Replacements in a minibinder against TfoX

A methionine on one strand of TfoX, a competence protein from Bacillota, offers its long, flexible side chain to two helices of a 79-residue minibinder. Around it lie more methionines, a tyrosine and several charged residues.

Target sequence: MGTPKNVAEELIAGVADVRIRAMMGEWLVYFREKMVGTIEDGHLYVTIVPAAEELLPNAVRQSPHAGAKPRLRVENVSDKAFLYALFAAMWEELPANRRKTLR

Starting binder: SWEELEREAEELIREVLEELGERAFEFYLRVLVKNMRRYGFSERDRRRAVRELLRVKPEERAALLARFFIDAERYAAAR

That methionine is the target's M23, and binder residues L12, V16, F27 and Y28 all start out against it. The complexes here are computer models, and every binding outcome is a prediction drawn from them, not a measurement. Each step makes replacements in the baseline, meaning the best binder so far.

Step 1 makes A9→T and L20→R in helix 1. A9 grazes target M24, while L20 rests on target Y30 and M35. Predicted affinity is far lower, and the model cannot place the binder reliably. A charge in that nonpolar contact is a plausible cause, though A9→T may contribute.

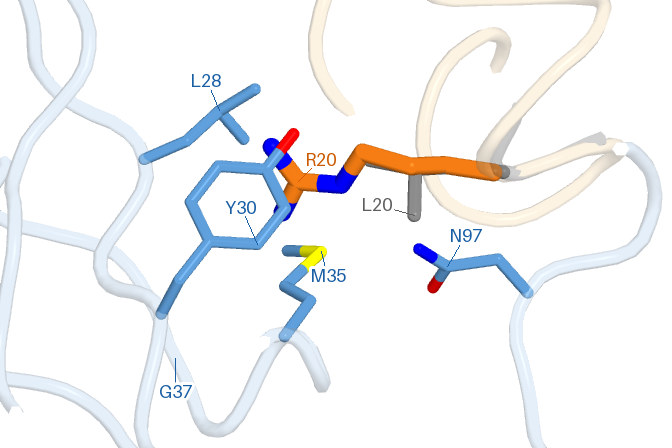
L20→R overlaid on the baseline pose, with the old side chain gray, the new one orange and target residues, including Y30 and M35, blue. Throughout, dashed lines are the polar contacts of just the one model drawn; the discussion ignores those that don't recur across predictions.

Step 2 combines L12→F, E15→Y and F27→H. L12 touches target M23, E15 forms a salt bridge with target R21, and F27 in helix 2 spans target M23, E26, L28, T38 and E40. By the model, this variant is much less likely to bind. No dependable pose emerges. The smaller, more polar histidine may fill the phenylalanine's broad seat poorly, but its effect is not isolated.

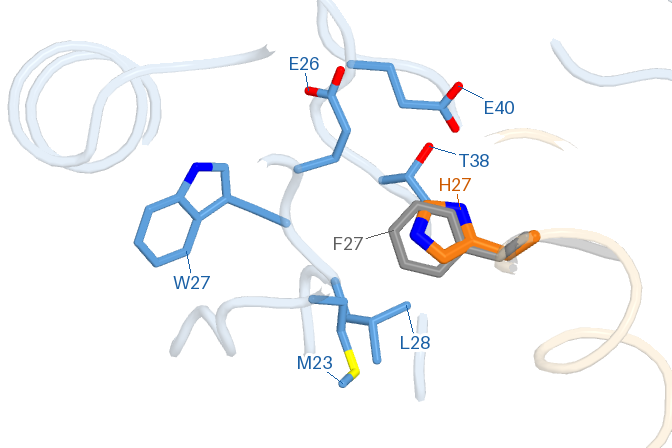
F27→H overlaid on the baseline pose, among target M23, E26, L28, T38 and E40.

Step 3 tries E18→S, E19→T and R23→Y. E18 only brushes target R98 and R99. E19 pairs with target R21, hydrogen bonds to target Y30 and N97, and meets target R98 backbone to backbone. R23 lies against target M35, hydrogen bonding to its backbone and to target T47. The result is far inferior by the score, and its placement is uncertain. Threonine probably lacks the reach, as well as the charge, to maintain the glutamate's network.

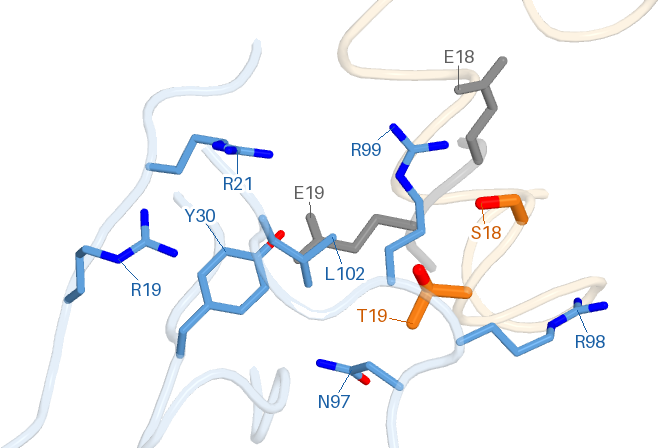
E19→T and E18→S near target R21, Y30, N97, R98 and R99.

Step 4 pairs E19→L, in that same polar network, with F69→W in helix 4, where the phenylalanine leans on target M24. The pair is predicted to weaken binding greatly and gives no trustworthy complex. Leucine cannot form the salt bridge, and tryptophan may be too bulky, so either could be responsible.

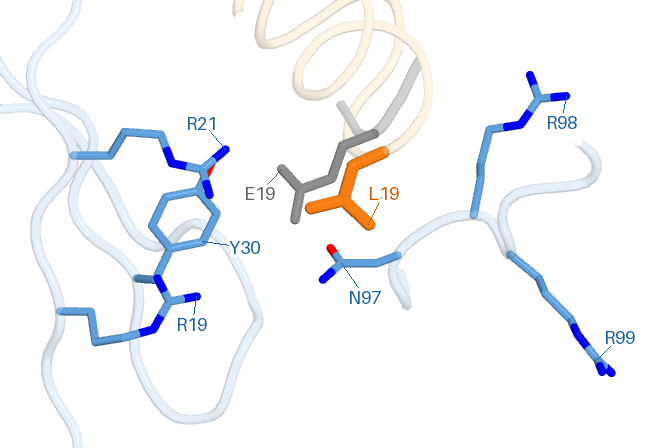
E19→L beside target R21, Y30 and N97.

Step 5 changes two helix 2 arginines, R23→G and R38→E, which contact target M35 and M1 respectively. Predicted affinity is much lower, with no settled pose. Glycine may loosen the helix, and the new glutamate may be unwelcome near the target's acidic residues.

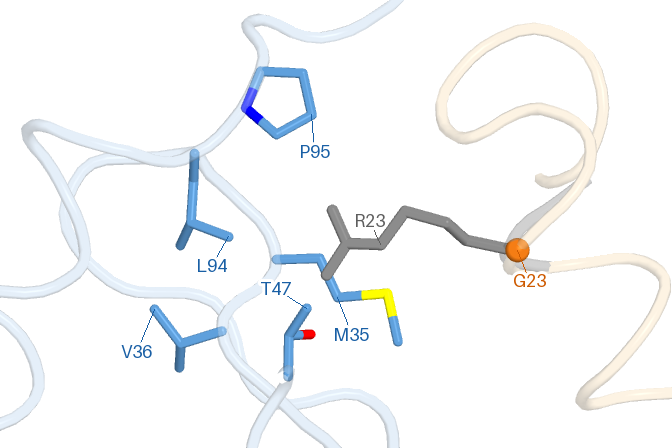
R23→G overlaid on the baseline pose, near target M35 and T47.

Step 6 makes N35→R and R47→E. N35 in helix 2 just reaches target M24, and R47 in helix 3 has no consistent target contact. This design is more likely to bind, by the model, and becomes the baseline. R35 hydrogen bonds to the backbone of target M24, while binder K34 loses its salt bridge to target E26. Arginine's longer reach could explain the gain, although an indirect effect of R47→E is possible.

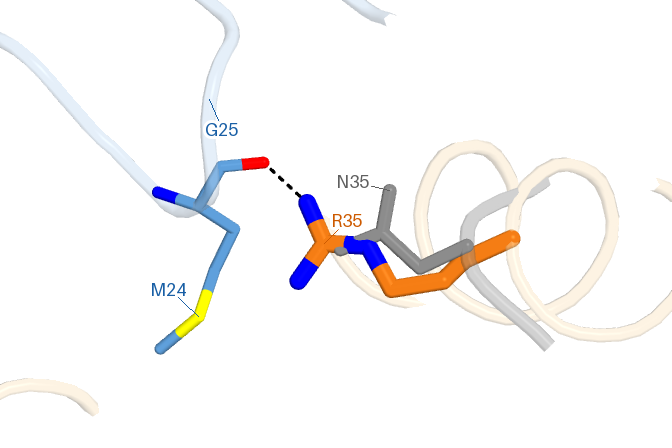
N35→R beside target M24 and G25.

Step 7 introduces L12→E and R23→Q, at residues lying on target M23 and M35 respectively. Predicted affinity is essentially unchanged, so the baseline stays. Both new side chains keep the packing, but Q23 lacks the arginine's hydrogen bonds. Those bonds may be dispensable, or the two replacements may offset each other.

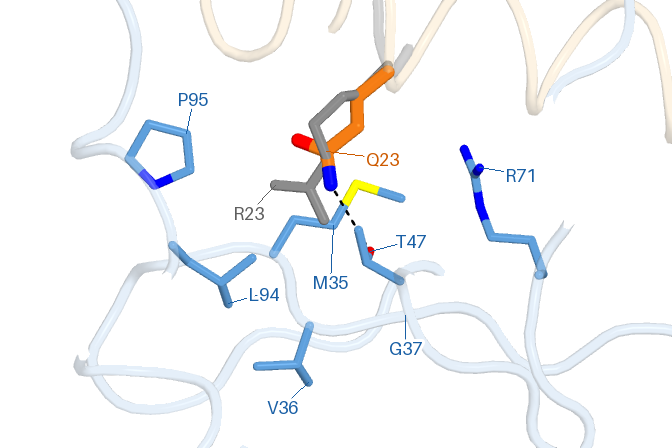
R23→Q near target M35, V36 and T47.

Step 8 tests E26→R and V31→L in helix 2. Binder E26 skims target K69, and V31 sits against the target's own E26. By the score, the variant is far inferior. It has no reliable pose, but arginine could repel the lysine, and leucine could crowd a spot that fits valine.

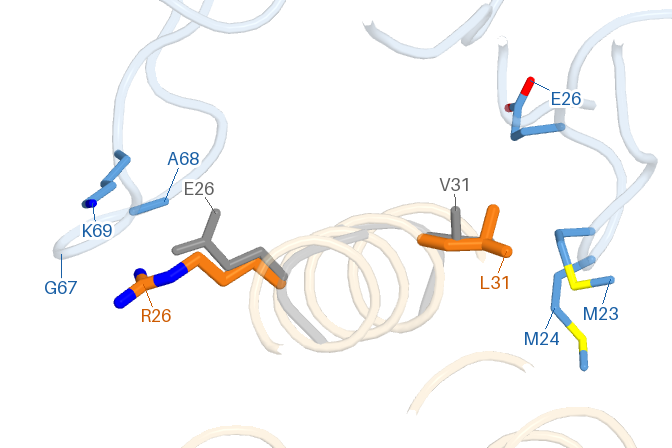
V31→L and E26→R overlaid on the baseline pose, with target M23, E26 and K69.

Step 9 is R23→P alone, replacing the arginine that hydrogen bonds to target M35 and T47. It is predicted to strengthen binding greatly and is carried forward. P23 still touches target M35, without either hydrogen bond. Binder V33 now meets target H65, and binder K34 settles against target D41 while switching its salt bridge from target E40 to E26. Proline is often comfortable in a helix's first turn, so it may steady the start of helix 2 while offering the methionine a nonpolar ring.

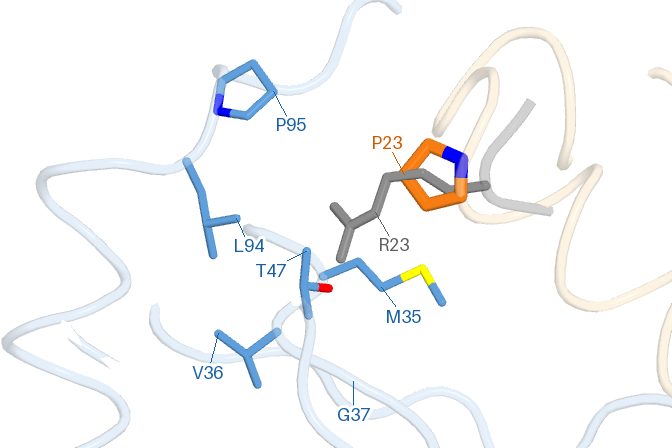
R23→P near target M35, V36 and T47.

Step 10 applies L12→E by itself, at the leucine on target M23. Predicted affinity is far lower than for the new baseline. E12 still touches the methionine, but binder V33 leaves target H65 and K34 stops packing against target D41. New contacts, from binder E19 to target Y30 and from K34 to target E40, evidently do not compensate. Glutamate may cover the methionine less well here, though step 7 suggests that the cost depends on the rest of the binder.

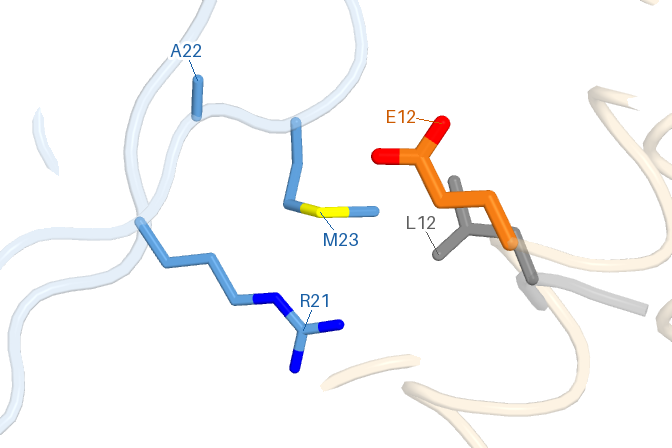
L12→E beside target R21, A22 and M23.

Step 11 makes L20→D, where the leucine nestles against target Y30 and M35. The model finds this binder much less likely to bind and cannot dock it with confidence. As with arginine in step 1, a charged group probably suits this nonpolar patch badly.

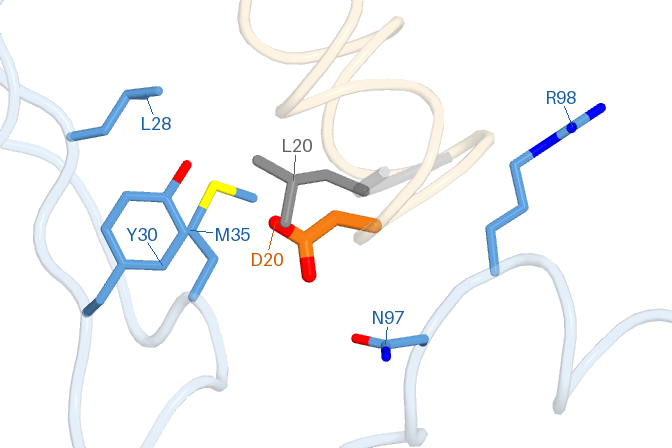
L20→D among target L28, Y30, M35 and N97.

Step 12 combines V33→D, R35→L and F69→I. V33 contacts target H65, R35 hydrogen bonds to the backbone of target M24, and F69 leans on that same methionine. The set is predicted to weaken binding sharply, leaving the pose unresolved. Leucine cannot make the arginine's hydrogen bond and the other two alter nonpolar contacts, so the blame may be shared.

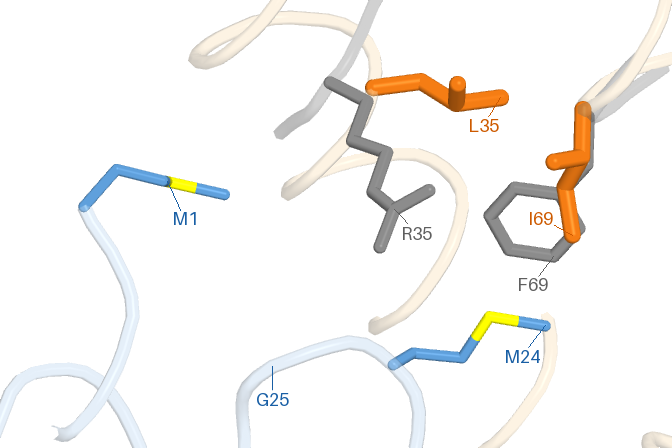
R35→L and F69→I overlaid on the baseline pose, near target M1, M24 and G25.

Step 13 brings L12→F, E18→W and L29→S. L12 lies on target M23, E18 lightly touches target R98 and R99, and L29 grazes target H65. This variant is far inferior by the score and has no convincing placement. Both variants with F12 fare badly, which hints at crowding, but neither tests it alone.

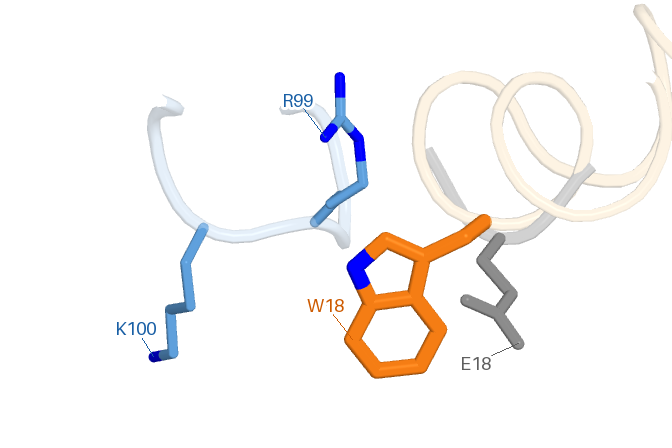
E18→W overlaid on the baseline pose, beside target R99 and K100.

Step 14 is L29→V, at the leucine on the fringe of target H65. Predicted affinity is lower. V29 actually makes steadier contact with the histidine, so the contacts do not explain the loss. Valine's weaker preference for helices might.

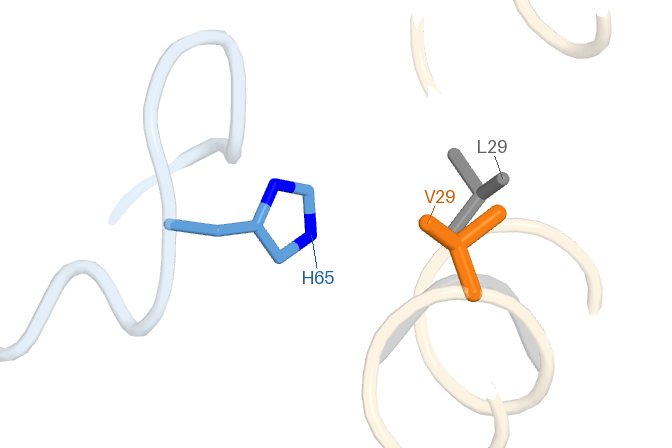
L29→V beside target H65.

Step 15 pairs E19→F with V33→T. In this baseline E19 bonds to target R21, Y30 and the R98 backbone, while V33 touches target H65. Binding is much less likely, by the model, and no clear pose forms. Losing the glutamate's charge is a likely reason, with threonine's share unknown.

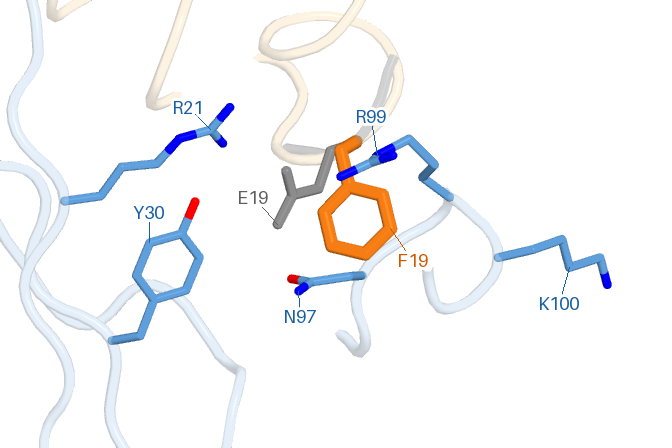
E19→F overlaid on the baseline pose, near target R21, Y30 and N97.

Step 16 makes only E19→Y, replacing the partner of target R21 and Y30. It is predicted to weaken binding severely, and the binder's position is again uncertain. Threonine, leucine, phenylalanine and tyrosine all lack a carboxylate, and this single replacement supports the inference that the site needs one.

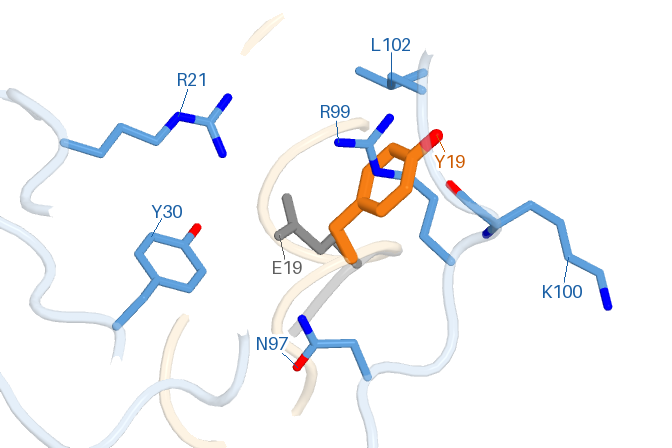
E19→Y near target R21, Y30 and N97.

Step 17 combines A9→V, L12→E and Y28→L. A9 has no persistent target contact in this baseline, L12 touches target M23, and Y28 covers target M23 and M24. The variant is superior by the score and becomes the baseline. V9 now reaches target M24, while binder E12 and L28 both rest on target M23. Binder V16, E19 and L20 gain packing against target R21, Y30 and N97 respectively, and K34 loses its salt bridge to target E26 and its packing against target D41. Since L12→E alone is strongly unfavorable, its companions appear to change its setting, perhaps by letting helix 1 sit closer. Their separate contributions are unknown.

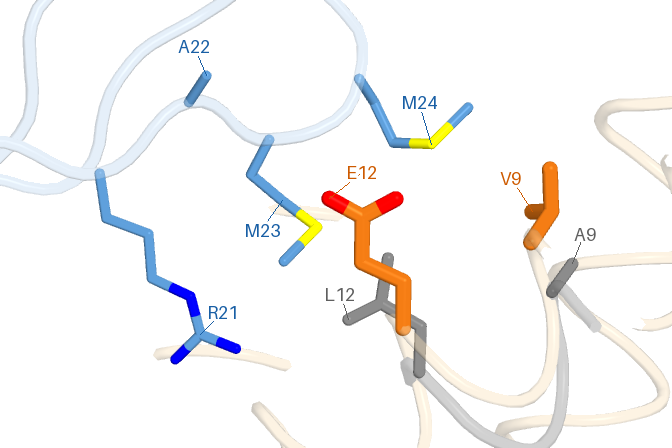
L12→E and A9→V beside target R21, M23 and M24.

The best design overall carries A9→V, L12→E, R23→P, Y28→L, N35→R and R47→E. Its predicted affinity is far higher than the starting binder's, and its interface is modeled with confidence.

Final binder: SWEELEREVEEEIREVLEELGEPAFEFLLRVLVKRMRRYGFSERDRERAVRELLRVKPEERAALLARFFIDAERYAAAR

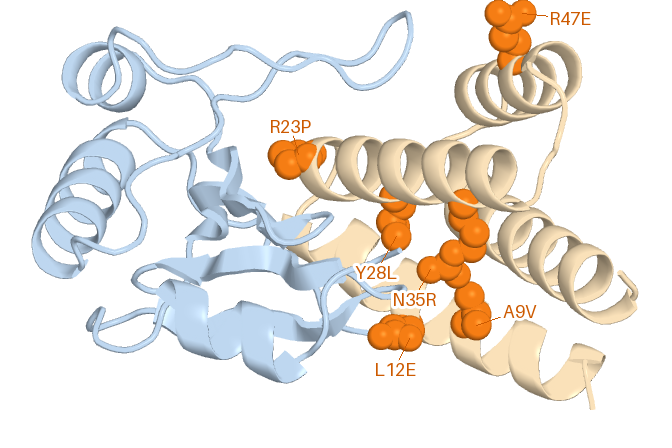
The whole final complex, with the target pale blue, the binder pale orange and side chains that differ from the start as orange spheres.

The predictions favor a binder that covers this target's methionines with mostly nonpolar side chains. Binder V16, F27 and L28 surround target M23, V9 and F69 meet target M24, and L20 and P23 lie on target M35. Single replacements give the firmest guidance: keep leucine at binder position 20, proline at 23, and glutamate at 19 to engage target R21 and Y30.

Around that core, the favored design places R35 at the backbone of target M24, and L29 and V33 against target H65. It also matches charges, pairing binder E26 with target K69, R30 with target E40, and K34 with target E40 and D41, although none of these pairs is tested alone. The predictions argue against a charge at binder position 20, an uncharged residue at 19 and valine at 29. Glutamate at 12 is favored only in company, here with V9 and L28, so the residues around target M23 and M24 are best chosen together.